# Mutating a nanobody against a Parcubacteria UPF0102 protein

The target was the UPF0102 protein UT82_C0016G0015, from the Parcubacteria group.

Target sequence: MNKYVGRRGEEIAADFLREKGYKIIEMNWKPASIPGAGELDIVAKRGEDFVFVEVKAMSVNDLSRAQSRDTFYPEDHFNSAKARKTLRAARLWLSENKFLDKPWQIDLITVDFDSGGSSNIKHYEQAVLG

Starting nanobody, numbered sequentially along the chain: QVKLEESGGGSVQTGGSLRLTCAASGRTSSINIMGWFRQAPGKEREFVSGILWSTGSTGYADSVKGRFTISRDNAKNTVDLQMNSLKPEDTAIYYCAALALDPGGRGAGFLVYWGQGTQVTVSS

This is the structural model for those sequences.
């Protein structure tokens, strides 16, 4: 099952980024010219750097689906195939906006919800190296 | 990497209680979720309980709800499973598990780390 981030998780991540001084440029962007090229959850900027942020809501269910098993759960985790689609979408966004020559990176934000509706966030900068 | 060590297993009669502890060491800052699985002889390993490391939000398998309580101690990097009202069907090897972000490779991924297990035996 693909773990999808609900609109609440993405808005929480965007607010977190704003509080850290990021400017939010886009949310839930898709390349118009190439169907299936991937998606960008959040496009942000910090200074001169563009930051493409993938957002994942964490739950105990992410552990409960574990088997006695290995490194990745493709439907629930940011993986190599997802990373390549995100990289492609990021490059398309940069190209459409004429920013291909600007510094950029891809980050991951995980959002943990408790039973009371409070949330906790971990921000993994440069989660995709490349 | 993350290393997990379980303790507290043993034998108890039906209706009794046990408390399991799992201690995490190594790259514990990368842990997102900790929890417990169990495996009875001839059966597949099954989820028992889990807790989100940062928020303390918990989850339980239906078969243990109301009887088992998971808790964490972030300062000690431990997770406890208090098991009350034990039944013979709770007999199993109990494994601690941790879901943690793996920074290796070209992209972010999550690993599940496993302890070696501790035996819980509930007699009639």
């Amino acid at each position: 099952m693909n773990k999808y981030v609900g609109r609440r998780g993405e808005e929480i991540a965007a607010d977190f980024l704003r509080e850290k001084g990021y400017k939010i440029i886009e949310m839930n962007w898709k390349p118009a010219s190439i169907p299936g090229a991937g998606e960008l959850d959040i496009v942000a900027k910090r200074g001169e750097d563009f930051v493409f942020v993938e957002v994942k809501a964490m739950s105990v269910n992410d552990l409960s689906r574990a088997q006695s098993r290995d490194t990745f759960y493709p439907e629930d985790h940011f993986n190599s195939a997802k990373a390549r689609k995100t990289l492609r979408a990021a490059r398309l966004w940069l190209s459409e906006n004429k920013f291909l020559d600007k510094p950029w990176q891809i980050d991951l934000i995980t959002v943990d919800f408790d039973s009371g509706g409070s949330s906790n966030i971990k921000h993994y900068e440069q989660a995709v190296l490349g | 990497q993350v290393k997990l060590e379980e303790s507290g297993g043993g034998s108890v009669q039906t209706g009794g209680s046990l408390r399991l502890t799992c201690a995490a060491s190594g790259r514990t800052s990368s842990i997102n979720i900790m929890g417990w699985f169990r495996q009875a002889p001839g059966k597949e390993r099954e989820f028992v309980s889990g807790i989100l490391w940062s928020t303390g939000s918990t989850g339980y398998a239906d078969s243990v709800k109301g009887r088992f309580t998971i808790s964490r101690d972030n300062a000690k990097n431990t997770v406890d499973l208090q098991m009350n009202s034990l039944k013979p069907e709770d007999t199993a090897i109990y494994y601690c598990a941790a879901l943690a972000l793996d920074p290796g490779g070209r992209g972010a991924g999550f690993l599940v780390y496993w302890g070696q297990g501790t035996q819980v035996t509930v007699s009639s």

Nothing here was measured experimentally; all structures and binding effects are computational predictions.

## Step 1: L52I

L52I seemed to leave predicted affinity intact. In CDR2, the binder's L52 lay against target S59, V60 and D112. Isoleucine kept S59 and D112 but lost V60, so a similarly sized aliphatic residue was apparently an adequate substitute. The parent kept its leucine.

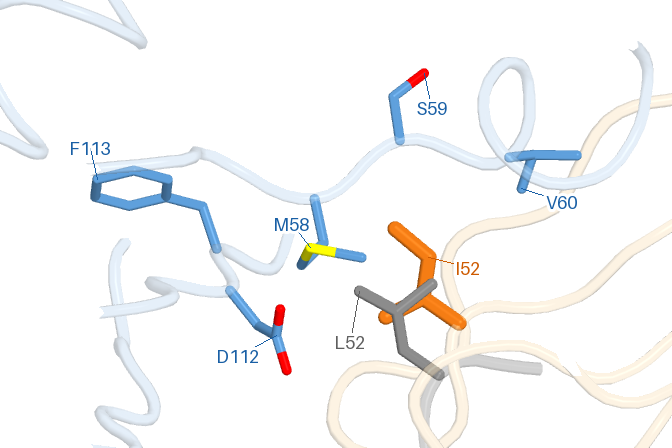
L52I beside target S59, V60 and D112, with the old side chain gray, the new one orange and target residues blue. Only one of the repeated predictions is pictured each time, with dashes for its possible hydrogen bonds; the description keeps to bonds found in a majority of the models.

## Step 2: G50I+T55E

The G50I+T55E variant was predicted to perform far worse than the parent and was dropped. In CDR2, G50 had only grazed target V60, while T55 rested on target D112 and D114. The variant could not be placed reliably. A glutamate beside two aspartates could be repelled, and isoleucine might crowd the space left by glycine, but the two effects were not separated.

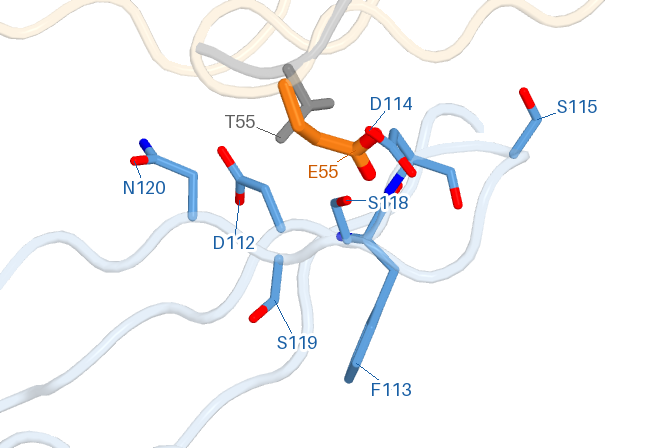
T55E near target D112 and D114, with the variant laid onto the earlier design's pose.

## Step 3: I33L

Set against the parent, I33L was a weaker binder in the prediction and was discarded. I33, in CDR1, had packed against L63 on a target helix, whereas the leucine variant found no convincing binding mode. Since the two residues are equally large, shape was probably what mattered.

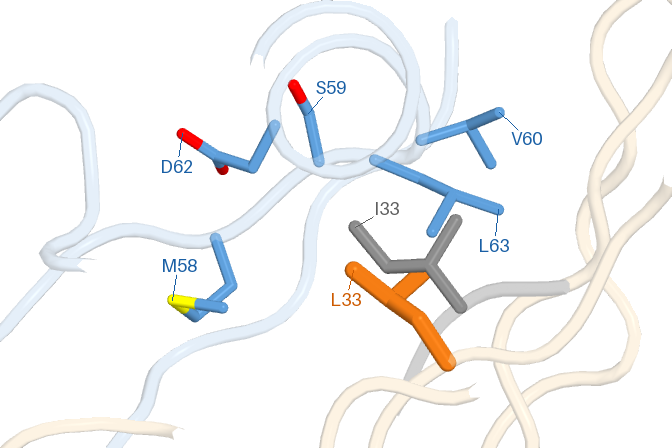
I33L beside target V60 and L63.

## Step 4: G109Q

With G109Q, the binder ended up with better predicted binding, and this became the parent. The CDR3 glycine had brushed target F78, and glutamine made similarly marginal contact with target D76. These contacts did not explain the gain.

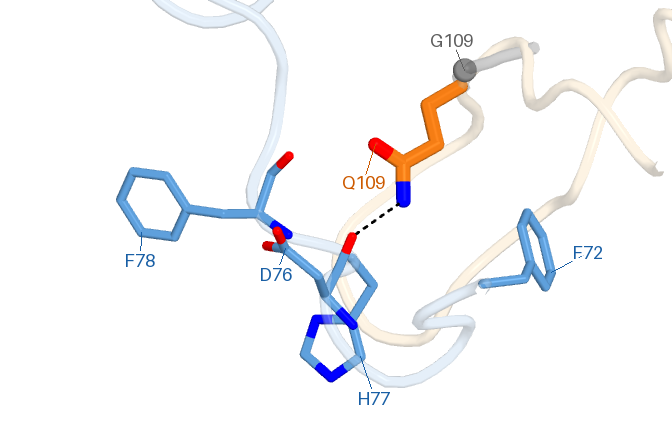
G109Q near target D76 and F78.

## Step 5: I33V

I33V brought no real change in computed binding and was not kept. In the current parent, I33 contacted target V60 and L63, and valine reached both. Valine shares isoleucine's branch at the beta carbon, which leucine lacks, suggesting that this hydrophobic patch suited bulk close to the binder's backbone.

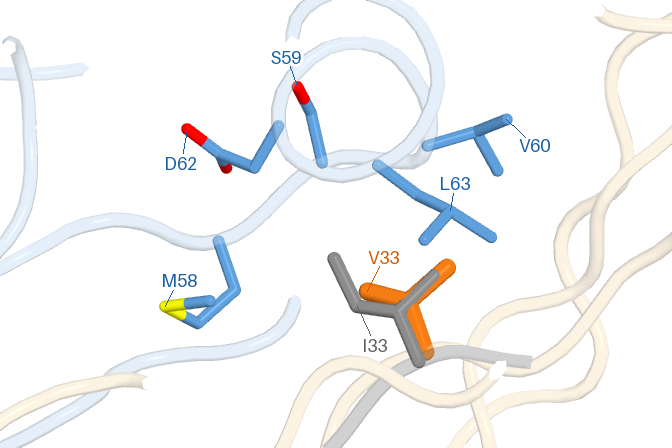
I33V beside target V60 and L63.

## Step 6: L52F

L52F made the modelled binder far less sticky toward the target, so leucine stayed. L52 had been nestled against target S59 and V60, but with phenylalanine no dependable complex emerged. A site that accepted isoleucine may have been too tight for a rigid ring.

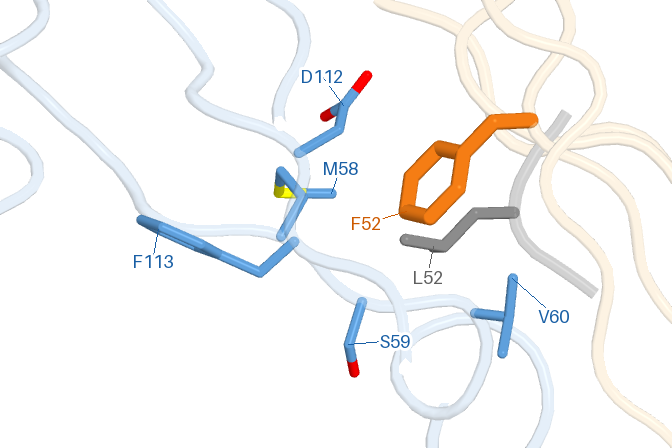
L52F beside target S59, V60 and D112.

## Step 7: L52W

L52W seemed to diminish predicted affinity sharply and was also rejected. In place of leucine's fit against target S59 and V60, tryptophan gave only an uncertain placement. With two aromatics failing and isoleucine tolerated, a size limit was the simplest reading.

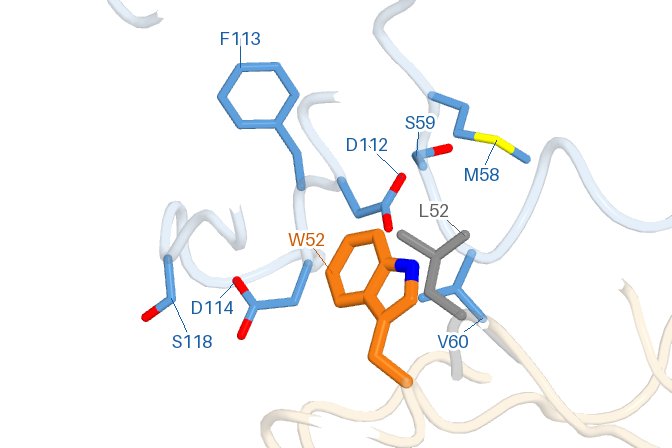
L52W among target S59, V60, D112 and F113.

## Step 8: F110I

Against the target, F110I performed far worse than the parent in the calculation and was set aside. This CDR3 phenylalanine had lain on target M58 and L108, and the isoleucine variant had no trustworthy pose. Hydrophobicity alone was apparently insufficient; the reach and flat face of the ring probably mattered.

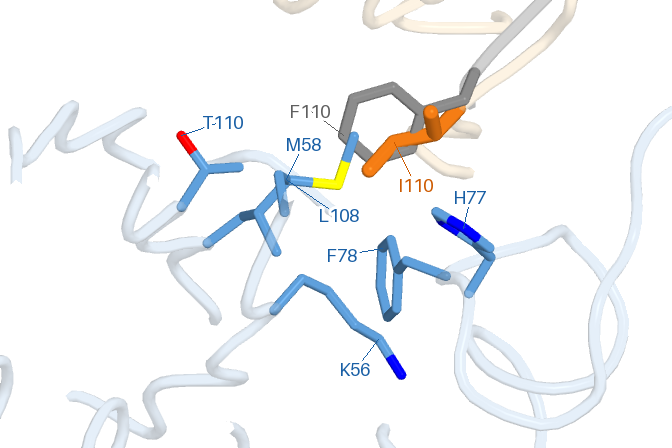
F110I near target M58, F78 and L108.

## Step 9: S54F+L111I

The S54F+L111I variant was predicted to be a stronger binder than the parent and replaced it. In CDR2, S54 had hydrogen-bonded to target D112 and leaned on N120. Phenylalanine gave up that bond and lay across target N120 and K122, where a ring could cover the lysine's aliphatic stem. In CDR3, L111 had skimmed target F72, while isoleucine made no consistent contact. The new ring was the more visible change, but neither mutation was tested alone.

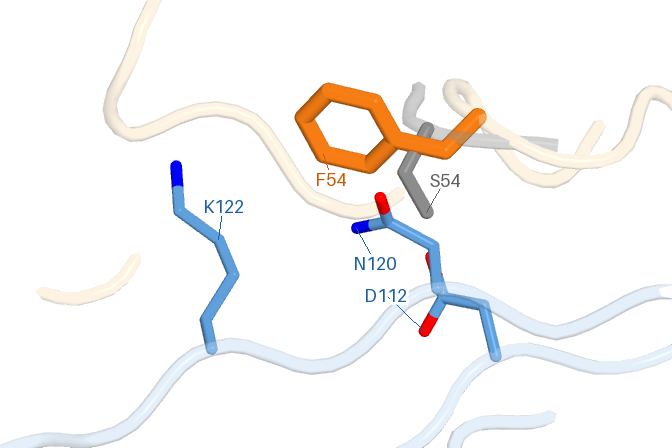
S54F beside target D112, N120 and K122.

## Step 10: S29F+S57G

As for S29F+S57G, the binder was expected to bind worse, and the parent stood. CDR1 position 29 hydrogen-bonded to target K122 through its backbone with either side chain. In CDR2, S57 had lightly touched target V60, F113 and D114, whereas glycine retained only V60. The binder's T55 also traded its contact with target F113 for N120. A looser CDR2 could account for the loss, although S29F could not be excluded.

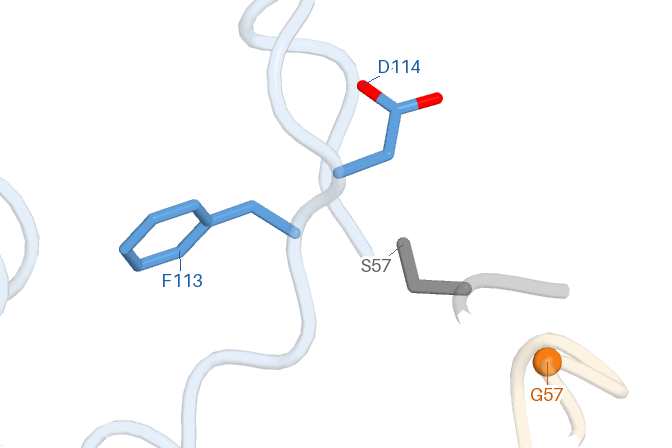
S57G near target F113 and D114.

## Step 11: G107A

G107A was a predicted improvement on the parent and was carried forward. The CDR3 glycine had made glancing contact with target A127 and L129, while alanine packed against V128. The binder's R106 gained a main-chain hydrogen bond with target L129, and its T55 and S57 both bonded to the backbone of target F113. The methyl group may have added hydrophobic contact while steadying the loop against the target's C-terminal tail.

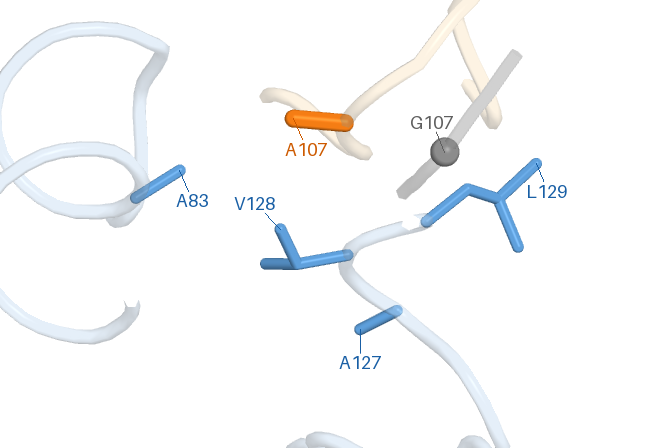
G107A beside target A127, V128 and L129.

## Step 12: N32F

N32F rendered the binder stickier in the model and joined the parent. In CDR1, asparagine had packed only against target M58. Phenylalanine kept that contact and extended to T110, K122 and Y124 on the target's strands, while the binder's framework W114 picked up target S68. The ring probably filled a broad, partly hydrophobic surface that asparagine had left uncovered.

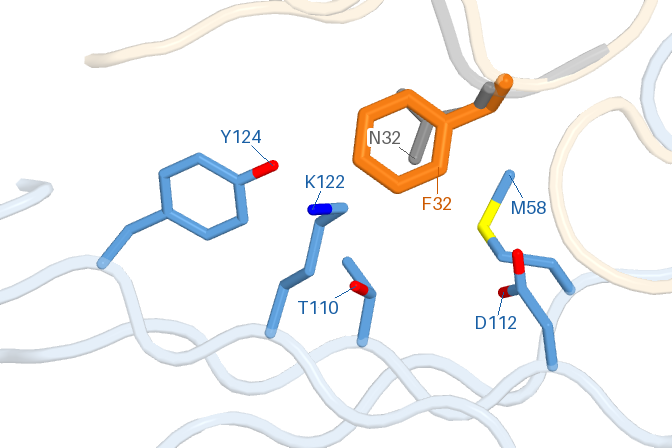
N32F among target M58, T110, K122 and Y124.

## Step 13: F32Y

F32Y appeared to leave computed affinity about the same, so phenylalanine remained. Tyrosine still packed on target M58, T110 and Y124 and hydrogen-bonded to the latter two, but no longer lay against K122. The binder's S29 regained a backbone bond to target K122, while its I33 lost target M58. The new bonds may simply have offset the lost packing and the cost of desolvating a hydroxyl.

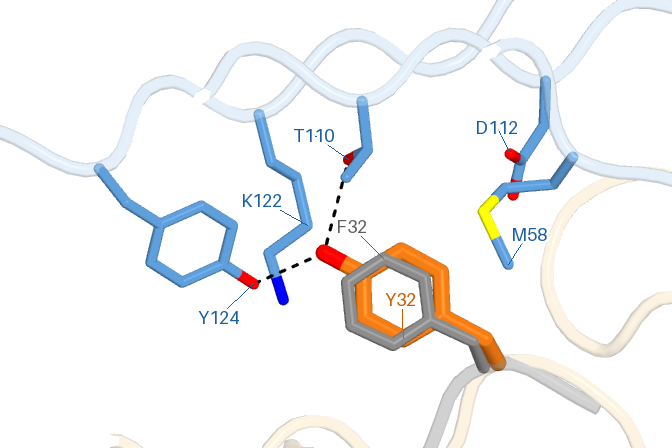
F32Y among target M58, T110, K122 and Y124.

## Step 14: I33G

The I33G variant fared far worse than the parent in predicted binding and was not retained. Isoleucine had packed against target M58 and L63, but glycine scarcely reached L63. The binder's V112 also lost target L63, and its T55 switched its hydrogen bond from the backbone of target F113 to D112. Removing the side chain probably left a cavity and unsettled the surrounding interface.

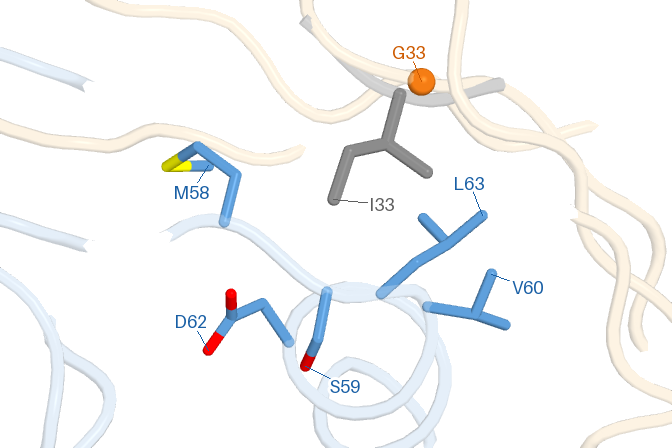
I33G near target M58 and L63.

## Step 15: G35A+S57Y

Compared with the parent, G35A+S57Y was a much weaker predicted binder and was abandoned. CDR1 position 35 went from grazing target L63 to packing on F72. Y57 lay on target V60 and D114 but lacked serine's hydrogen bond to the backbone of target F113, a bond the binder's T55 also lost. Framework F37 and F47 came away from target S64 and V60, respectively. Added bulk at either position may have shifted the binder.

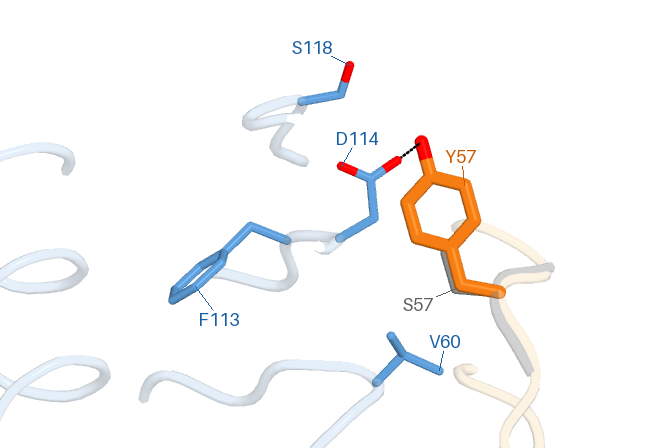
S57Y near target V60, F113 and D114, with the old binder laid onto the new pose.

## Step 16: G105P

With G105P, the binder was expected to bind about as well as before, and the parent was unchanged. This CDR3 glycine had just touched target L129, and proline had no lasting contact, although the binder's L99 gained target H77. The position seemed peripheral enough to tolerate a more rigid backbone.

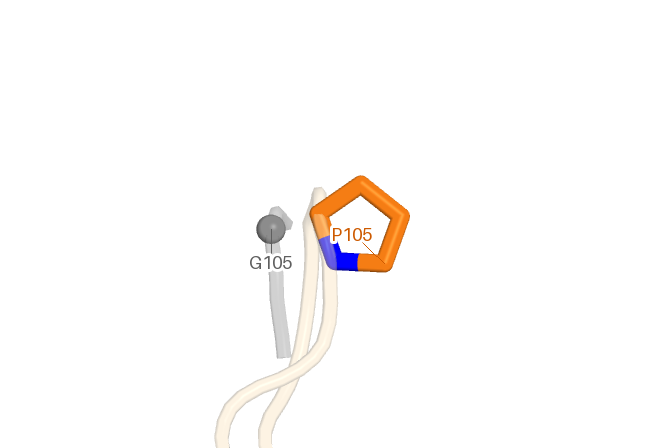
G105P, with no target residue close enough to be drawn.

## The final design

The best design came from step 12 and carried N32F+S54F+G107A+G109Q+L111I. It was predicted to bind far better than the start, with moderate confidence in the modelled interface.

Final sequence: QVKLEESGGGSVQTGGSLRLTCAASGRTSSIFIMGWFRQAPGKEREFVSGILWFTGSTGYADSVKGRFTISRDNAKNTVDLQMNSLKPEDTAIYYCAALALDPGGRAAQFIVYWGQGTQVTVSS

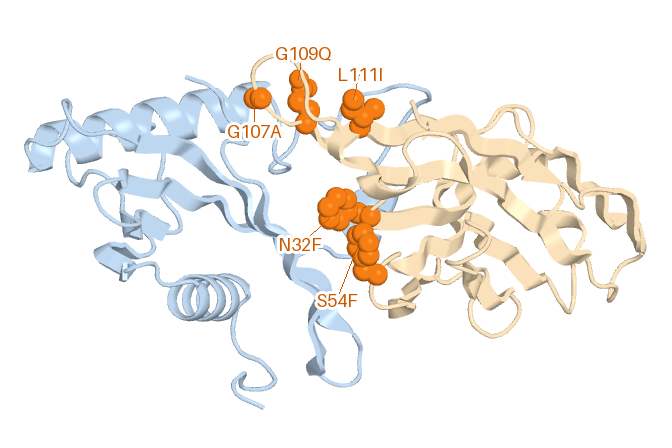
The final complex, with the target pale blue, the binder pale orange and side chains that differ from the start as orange spheres.

## What this target wants from a binder

The predictions favored aromatic rings on the broad surface around target M58: phenylalanine or tyrosine at binder position 32, reaching T110 and Y124, and phenylalanine at 110, which finally lay on M58 and F78. Binder F54 over target N120 and K122 also fitted, though it was only tested together with L111I.

Around target M58, S59, V60 and L63, they favored compact aliphatic residues: isoleucine or valine at binder position 33, and leucine or isoleucine at 52. Framework F37, F47 and W114, never mutated, covered the target's helix and the following loop.

Small polar T55 and S57 on the binder bonded to the backbone of target F113. In CDR3, alanine at 107 packed on target V128 between main-chain bonds to A127 and L129, and glutamine at 109 was preferred to glycine for no evident reason.

The predictions argued against aromatics at binder position 52, leucine or glycine at 33, and isoleucine at 110. More tentatively, because these came in pairs, they disfavored an acid at 55 beside the target's aspartates, added bulk at 35 or 50, phenylalanine at 29, and glycine or tyrosine at 57.